# A minibinder interface on a Hymenobacter M15C peptidase domain

The target was a peptidase M15C domain-containing protein from Hymenobacter, and the sequence may cover only one domain of it.

Target sequence: MPVANLTLPRRPPTLSSKQATVQAARLGQAVLHLAAAYSQALNRWLGDPVLRLAGRPIITECYRSPERQNELYAQGRTRPGLIVTYKRGSESKHNLSPTPALDVAFLLADGSVSWSGLLLSKFARLMKAADARVVWGGDWAGFKDRPHFEVLLPAGPAGKGGDGRG

Its site was a hydrophobic patch with a polar rim, approached by a 65-residue minibinder.

Starting binder: MTKEEATEIIIAVKAQTGAFAQPEVDDKITEIVDSSSTAEEIIKKLEKLPGPYQEVVELVLKAVA

Predicted complex (target, then binder):
């Protein structure tokens, strides 16, 4: 490992203008209290000099069509790749609009994207502190889904996927 | 020391060093943290990791000491 790399100051990762536009669009797909929880957790993350150096939270997906959900379901079954979901189209909260779920990863200083479980677990604590309705996929006992965050909605089938009013 | 405090120290080591650059290392440390109820359990599990993890383990154990 070259000594020169060890002496360079580390810099927090930042979004390009295009990346910021994509992030705003994805956040705008979410139900209002999920978006508010994400925004609060993000602000606390970016306000912490250690966390912001470790990575920059990004939304990798919010709304996902039922057709796209079926494509993801096929991965690791009828198509190559790892199994990434146990839900078919329209079975995922990602398939609702407004969307009560979003997936998170971290942009690193070198421009790569990380799904670090350590960072996801810390972000999950900030999300839960922002809104008690947050459910983190990393807490699930069976198939863990650490990138996944969703919110509990009011009881009742009429409000499935949120009713669009807070 | 709480588990949360130990985890935050581990994240600081990750942020300030290149020790977690390989995803395999990050995944293994994550597994240890997730499977542990206490900071002591985390430390004991770290101490058992084999040679490929020795550098990240030494950095973390020094930082939590």
């Amino acid at each position: 490992m070259p000594v020169a790399n060890l002496t360079l100051p580390r810099r927090p990762p930042t979004l390009s203008s295009k990346q910021a536009t994509v992030q705003a669009a994805r956040l705008g797909q979410a139900v209002l209290h999920l978006a508010a929880a994400y925004s609060q957790a993000l602000n606390r993350w970016l306000g912490d000099p250690v966390l912001r150096l470790a990575g920059r939270p990004i939304i990798t997906e919010c709304y996902r069509s039922p057709e796209r959900q079926n494509e993801l379901y096929a991965q690791g079954r009828t198509r190559p790749g790892l199994i990434v979901t146990y839900k078919r189209g329209s079975e995922s909260k990602h398939n609702l609009s407004p969307t009560p779920a979003l997936d998170v990863a971290f942009l690193l200083a070198d421009g790569s994207v990380s799904w670090s479980g350590l960072l996801l677990s810390k972000f999950a604590r900030l999300m839960k502190a922002a809104d008690a309705r947050v459910v983190w996929g990393g807490d699930w006992a069976g198939f863990k889904d650490r990138p996944h965050f969703e919110v509990l909605l009011p009881a009742g089938p009429a409000g499935k996927g949120g009713d669009g009013r807070g | 020391m709480t588990k949360e405090e130990a985890t935050e120290i581990i994240i600081a080591v990750k942020a300030q060093t290149g020790a977690f650059a390989q995803p395999e290392v990050d995944d293994k440390i994550t597994e240890i943290v997730d499977s542990s109820s206490t900071a002591e359990e985390i430390i004991k599990k770290l101490e058992k990791l084999p040679g490929p993890y020795q550098e990240v383990v030494e950095l973390v154990l020094k930082a939590v000491a």

On the target, helices supplied Val50, Leu53, Ala54, Gly117, Leu118 and Leu119, and a strand added Leu108. Around them lay Ser116 and the basic residues Arg10, Lys122, Arg125 and Arg146. The binder faced this surface with its first two helices and the loop between them.

All structures and outcomes here were computed, and none was measured. Each variant was built on and compared with the reference, meaning the best design up to that point. Replacements were carried forward only when a variant became the new reference.

## The helix faces and their connecting loop

Gln16Met, Phe20Leu and Asp26Ala together made predicted binding much weaker. In the starting binder, loop residue Phe20 rested on target Leu118, Asp26 in helix 2 hydrogen-bonded to target Ser116, and Gln16 in helix 1 grazed target Arg10 and Val50. The variant could not be placed reliably. Alanine cannot make a side-chain hydrogen bond, which may have mattered, but the three effects could not be separated.

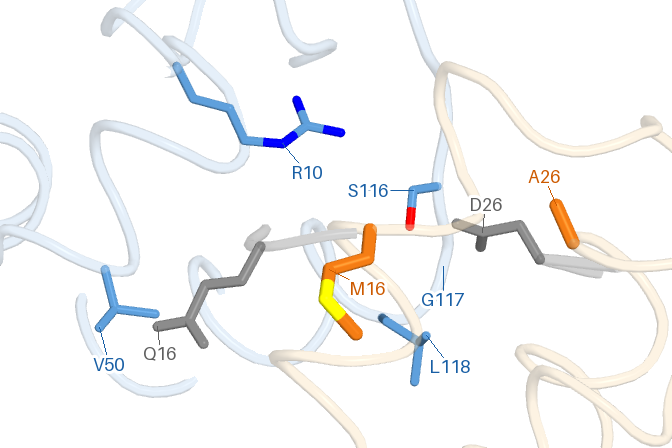
Gln16Met and Asp26Ala overlaid on the earlier pose, with old side chains gray, new ones orange, and target Arg10, Val50, Ser116 and Leu118 blue. Dashes in these pictures mark polar contacts in a single prediction; a bond that most other predictions lack is treated as absent in the text.

Ile29Leu, in helix 2, reduced predicted binding. Isoleucine had only brushed target Leu118, yet with leucine the binding position became uncertain. So marginal a contact did not explain the loss.

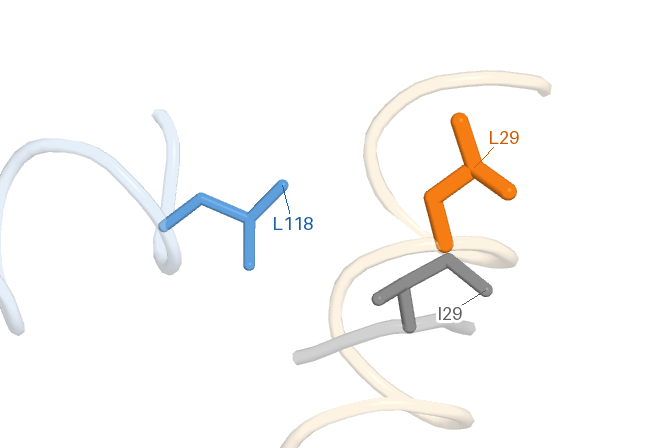
Ile29Leu beside target Leu118.

With Ala12Met, Ala15Gln and Val33Leu, computed binding went down sharply. In helix 1, Ala15 had nestled against target Leu53 and Ala54 with its backbone bonded to target Arg10, and Ala12 had just reached target Val50. Val33 in helix 2 had met target Leu118. No dependable complex emerged. Every replacement added bulk, so crowding was plausible, though it could not be traced to one position.

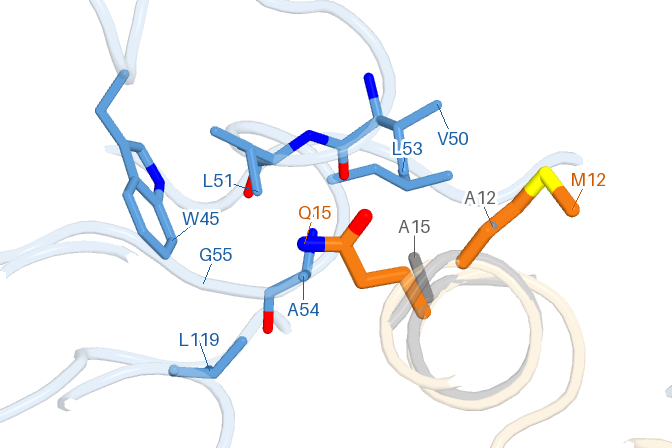
Ala15Gln and Ala12Met overlaid on the earlier pose, near target Val50, Leu53, Ala54 and Leu119.

Asp26Glu was inferior by the score. The aspartate had lain against target Ser116 and hydrogen-bonded to it, whereas the glutamate variant had no well-defined placement. Because the charge was the same, the extra methylene probably made the side chain a poorer fit.

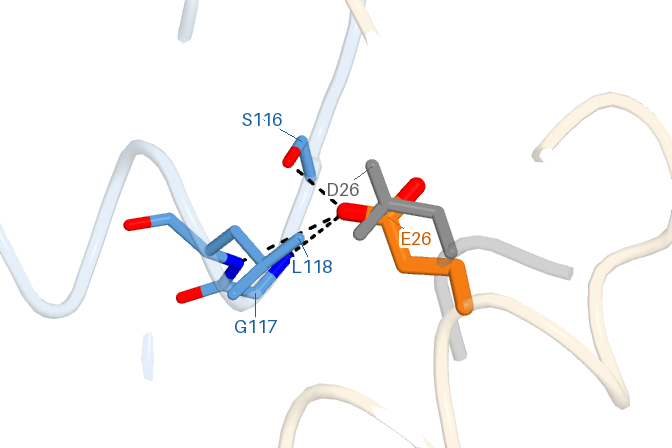
Asp26Glu with target Ser116, Gly117 and Leu118.

## The rim of the site

Glu8Asp, in helix 1, improved predicted binding and became the reference. Both acids formed a salt bridge with target Lys122, and binder Ala15 now also touched target Val50. The shorter side chain may have kept the charge pairing while letting helix 1 settle more snugly on the patch.

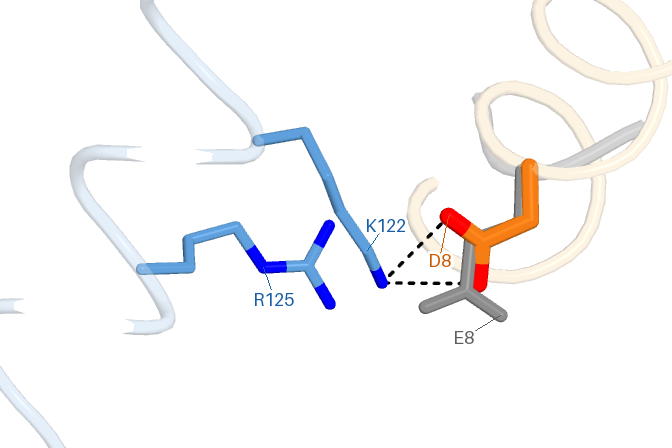
Glu8Asp with target Lys122 and Arg125.

Predicted binding was greatly reduced by Ala21Leu in the loop. Alanine had no consistent partner, while leucine reached target Leu108. The binder shifted and its Leu59 met target Val3, but its Ala15 left target Val50 and its Phe20 left target Leu118. The added hydrophobic contacts apparently came at the expense of more useful ones.

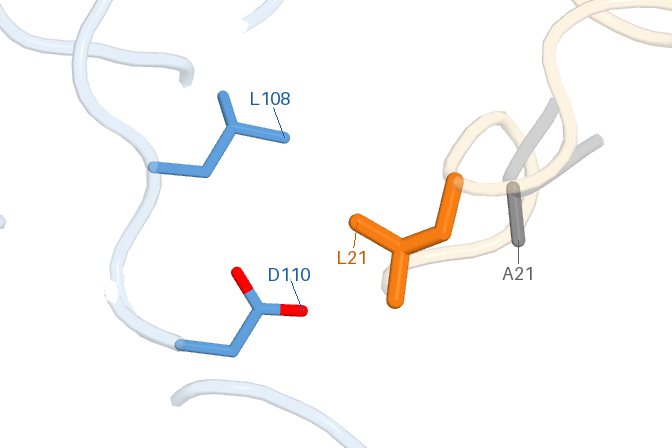
Ala21Leu near target Leu108 and Asp110.

Asp26Ser sent computed binding far down. Where aspartate had held target Ser116, serine left the binder without a trustworthy position. Serine can form hydrogen bonds, but it is shorter and neutral, suggesting that this spot depended on the reach or charge of aspartate.

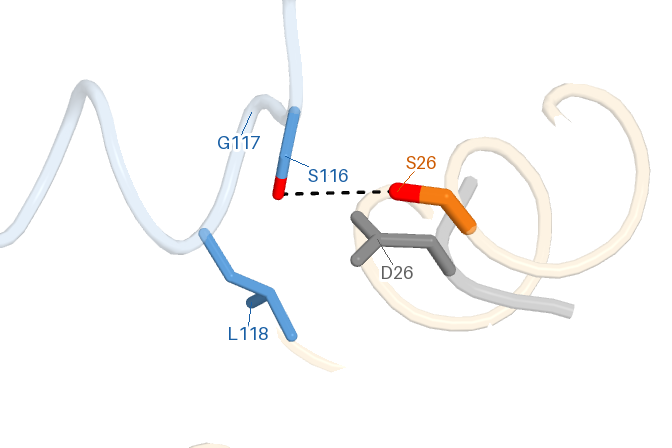
Asp26Ser with target Ser116, Gly117 and Leu118.

## The surface from target Val50 to Leu118

Ala12Lys, Gln16Glu and Ile29Thr gave stronger predicted binding, and all three entered the reference. Binder Lys12 lay against target Val50, presumably through its long aliphatic stem, where alanine had hardly reached. Binder Glu16 stayed peripheral, near target Arg10 and Leu53, and the smaller Thr29 loosened the contact that isoleucine had by then made with target Leu118.

The binder also moved. Its Glu4 gained a salt bridge with target Lys122, and its Phe20 traded target Leu118 for Ala54 and Leu108. Binder Lys14 and Ala15 parted from target Leu119 and Val50, respectively. The benefit may have come from this reseating, and no single replacement could be credited.

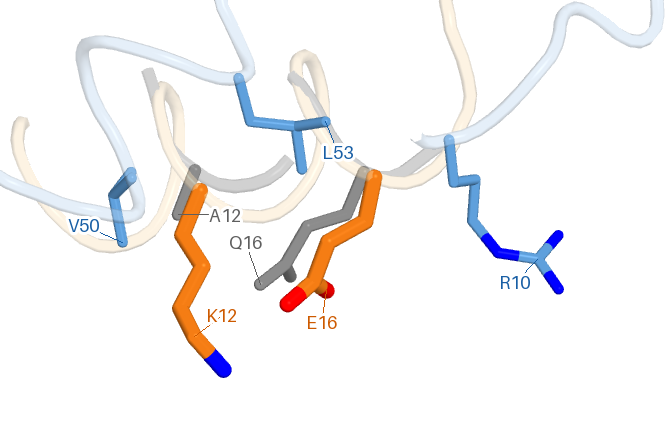
Gln16Glu and Ala12Lys with target Arg10, Val50 and Leu53.

Computed binding went up with Lys14Met, Thr29Ile and Thr30Tyr, which formed the next reference. Met14 in helix 1 and the restored Ile29 both pressed on target Leu118, which lysine and threonine had only skimmed. Tyr30 in helix 2 kept threonine's contacts with target Gly117 and Leu118 and extended to target Arg146, lying against it and forming a hydrogen bond. Binder Phe20 returned to target Leu118 as binder Ile11 left it. Together, the replacements probably gave that leucine a more complete nonpolar enclosure.

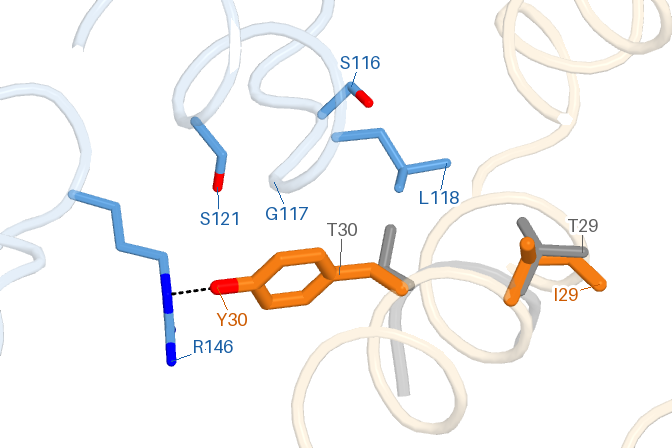
Thr30Tyr and Thr29Ile with target Gly117, Leu118 and Arg146.

## The target loops at Ser116 and Arg10

Asp26His weakened predicted binding. Histidine preserved both the packing and the hydrogen bond with target Ser116, but binder Glu4 lost its salt bridge to target Lys122 and binder Ile29 came away from target Leu118. Accommodating the ring may have disturbed the fit elsewhere.

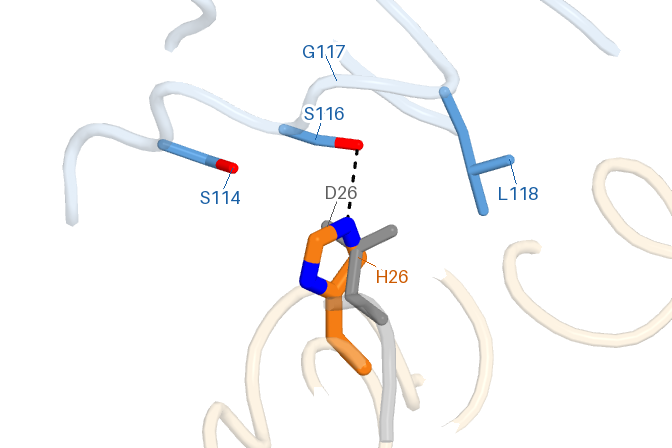
Asp26His with target Ser114, Ser116, Gly117 and Leu118.

Glu16Tyr left predicted binding essentially unchanged and was not kept. The glutamate had used its backbone to bond with target Arg10, while tyrosine instead spread over target Leu6, Leu8 and Leu53. A polar interaction seemed to have been exchanged for nonpolar contact of similar worth.

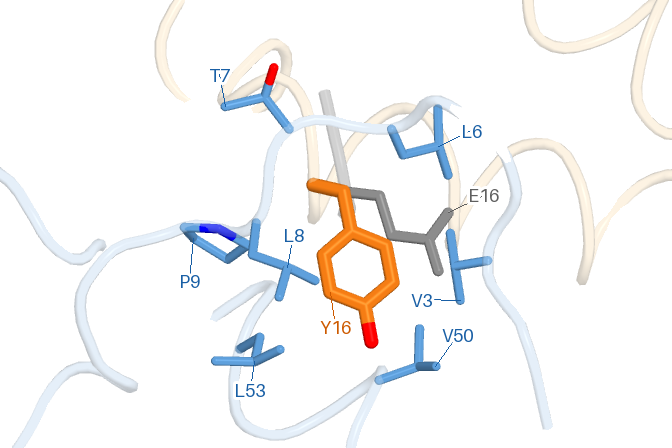
Glu16Tyr with target Leu6, Leu8 and Leu53.

## The hydrophobic patch under the binder loop

The variant carrying Phe20Ile, Asp26Arg and Asp34Tyr was far inferior by the score. In the reference, Phe20 sat among target Ala54, Leu108, Ser116, Leu118 and Leu119, Asp26 bonded to target Ser116, and Asp34 in helix 2 only just met target Arg146. No reliable arrangement was found for the variant. Losing the aromatic ring and putting a long cation at position 26 were both plausible causes.

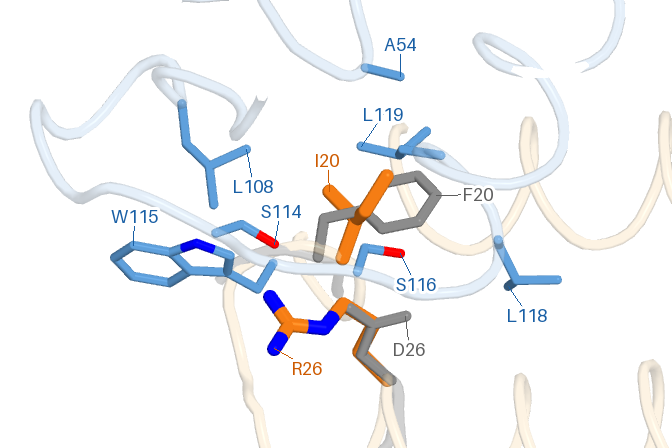
Phe20Ile and Asp26Arg overlaid on the earlier pose, with target Ala54, Leu108, Ser116, Leu118 and Leu119.

Ala15Met, Thr17Asn and Phe20Tyr reduced predicted binding severely, and the complex became ill-defined. Thr17, at the end of helix 1, had made only glancing contact with target Arg10. Binder Ala15 and Phe20 were more closely engaged, both touching target Ala54. Methionine may have been too large, or the tyrosine hydroxyl unsuited to nonpolar surroundings, but neither was tested alone.

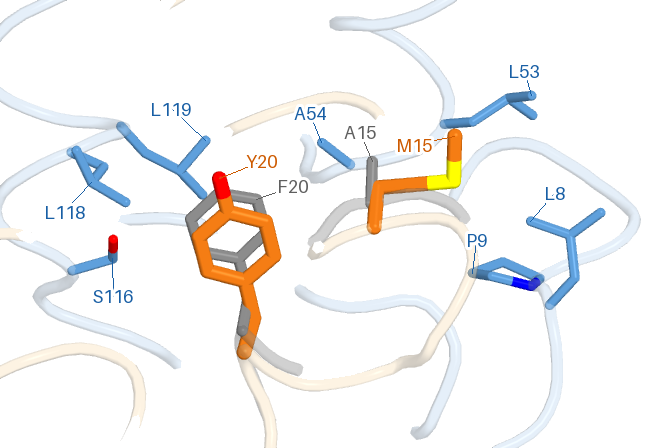
Phe20Tyr and Ala15Met with target Leu53, Ala54, Leu118 and Leu119.

Predicted binding was much weaker with Ala15Val, Gly18Gln and Phe20Arg. Binder Val15 kept the backbone bond to target Arg10 and the contact with Ala54, but touched target Val50 in place of Leu53. In the loop, Gln18 leaned on target Arg10, which glycine had scarcely met. Binder Arg20 bonded to the backbone of target Ala54 and still touched Leu119, but gave up target Leu108, Ser116 and Leu118.

Binder Glu4 also lost its salt bridges to target Lys122 and Arg125, although binder Asp8 picked up Arg125 and binder Ile11 regained target Leu118. Placing a charge on the hydrophobic patch was a likely contributor to the decline.

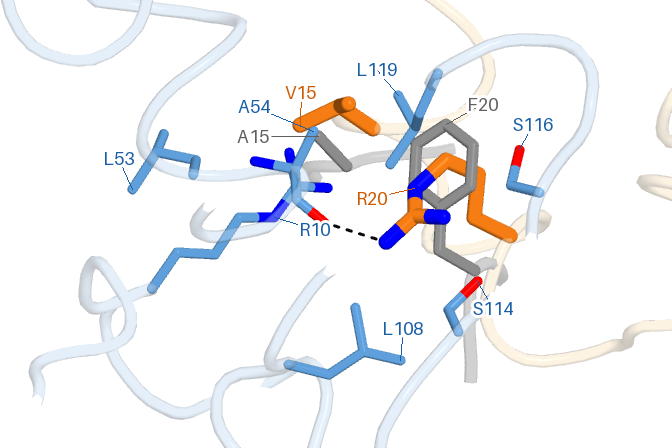
Phe20Arg and Ala15Val with target Arg10, Leu53, Ala54, Leu108 and Leu119.

## Helix 2 along target Ser116 to Leu118

Computed binding stayed about level with Tyr30Phe, so the reference retained tyrosine. Phenylalanine covered the same target residues, Gly117, Leu118 and Arg146, without the hydrogen bond to the arginine. This suggested that the hydroxyl added little to what the ring provided.

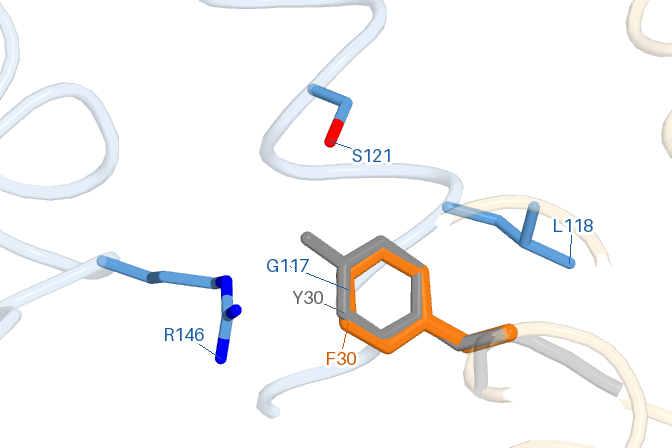
Tyr30Phe with target Gly117, Leu118, Ser121 and Arg146.

Asp26Glu, now made on the current reference, reduced predicted binding. Glutamate maintained aspartate's interactions with target Ser116 and added hydrogen bonds to the backbone of target Gly117 and Leu118. The contacts alone did not account for the result, although ordering a longer, more flexible side chain may have carried a cost.

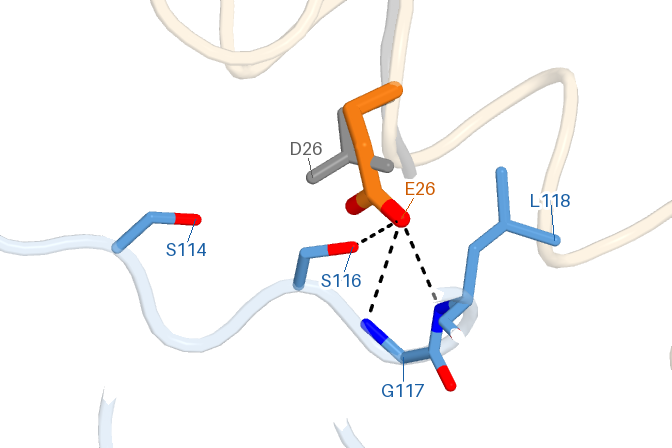
Asp26Glu with target Ser114, Ser116, Gly117 and Leu118.

## Helix 1 and the loop near target Val50 and Ala54

Glu16Asp, Phe20Leu and Val33Ile produced a large drop in computed binding. Binder Asp16 formed a salt bridge with target Arg10 in place of the backbone bond, and Ile33 met target Leu118 as valine had. Binder Leu20 retained target Ala54, Leu108 and Leu119 and bonded through its backbone to target Ser114, but no longer reached Ser116 or Leu118.

Elsewhere, binder Ile11, Asp26 and Tyr30 gained contacts with target Val50, Gly117 and Ser121, respectively. Binder Lys12 lost target Val50, Ala15 lost target Leu53, and Tyr30 lost its hydrogen bond to target Arg146. Poorer coverage of the patch by leucine was a reasonable but unproven explanation.

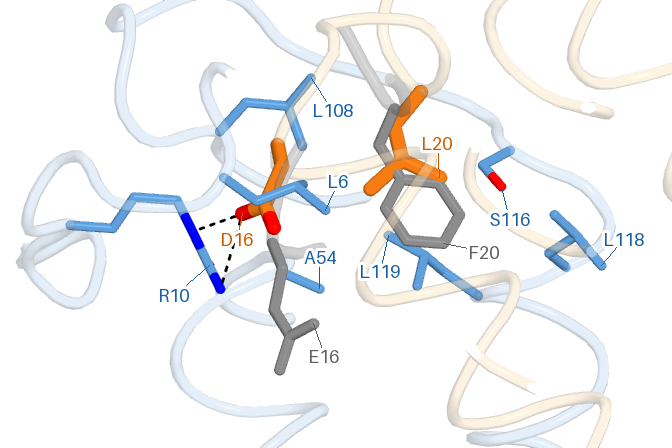
Phe20Leu and Glu16Asp with target Arg10, Ala54, Leu108, Leu118 and Leu119.

After Lys12Asn, predicted binding was about the same, and the reference stood. Asparagine touched target Val50 as lysine had. Binder Asp8, Ile11 and Ala15 gained target Arg125, Leu118 and Val50, respectively, while binder Glu4 lost target Lys122 and Phe20 lost target Leu108. These exchanges appeared to balance, and a positive charge at position 12 seemed unnecessary.

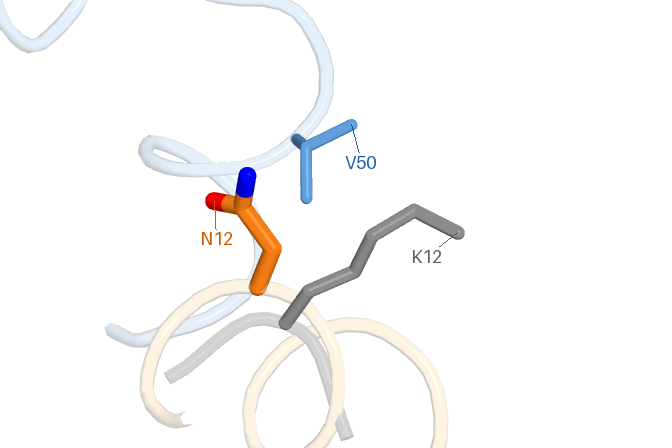
Lys12Asn beside target Val50.

## The whole interface

The best design was the reference established by Lys14Met, Thr29Ile and Thr30Tyr. It differed from the start by Glu8Asp, Ala12Lys, Lys14Met, Gln16Glu and Thr30Tyr, since position 29 had returned to isoleucine. Its predicted binding was far stronger than that of the starting binder, and its interface was modelled with confidence.

Final binder: MTKEEATDIIIKVMAETGAFAQPEVDDKIYEIVDSSSTAEEIIKKLEKLPGPYQEVVELVLKAVA

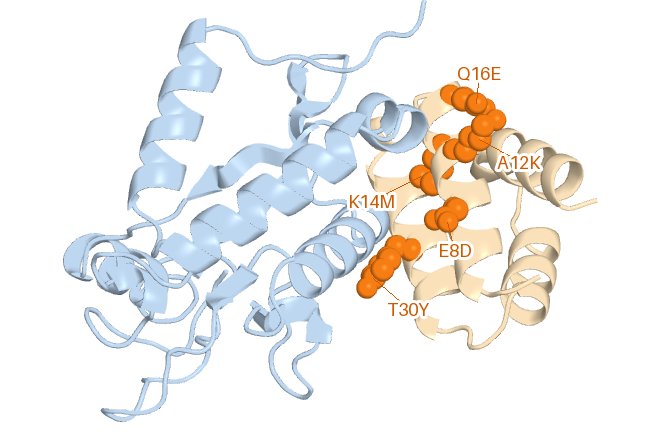
The final complex, with the target pale blue, the binder pale orange and the side chains that differ from the start as orange spheres.

The predictions favored a binder that surrounded target Leu118 with nonpolar side chains, here Met14, Phe20, Ile29, Tyr30 and Val33. Either tyrosine or phenylalanine served at position 30. They also favored phenylalanine at position 20, spanning the patch, and a small alanine at position 15 against target Leu53 and Ala54. Every variant that altered either had much weaker predicted binding, though each carried other replacements too.

Among polar positions, the clearest preference was for binder Asp26 against target Ser116, where glutamate, serine and histidine were each inferior by the score. Acids at binder positions 4 and 8 complemented target Lys122 and Arg125, with aspartate preferred over glutamate at 8. Binder positions 12 and 16 were more tolerant.

The predictions argued against leucine at binder positions 21 and 29, and against combinations that enlarged Ala15 or replaced Phe20. New hydrogen bonds or contacts at the rim did not ensure a gain, and the favored design kept the short aspartate at target Ser116 while closing around target Leu118.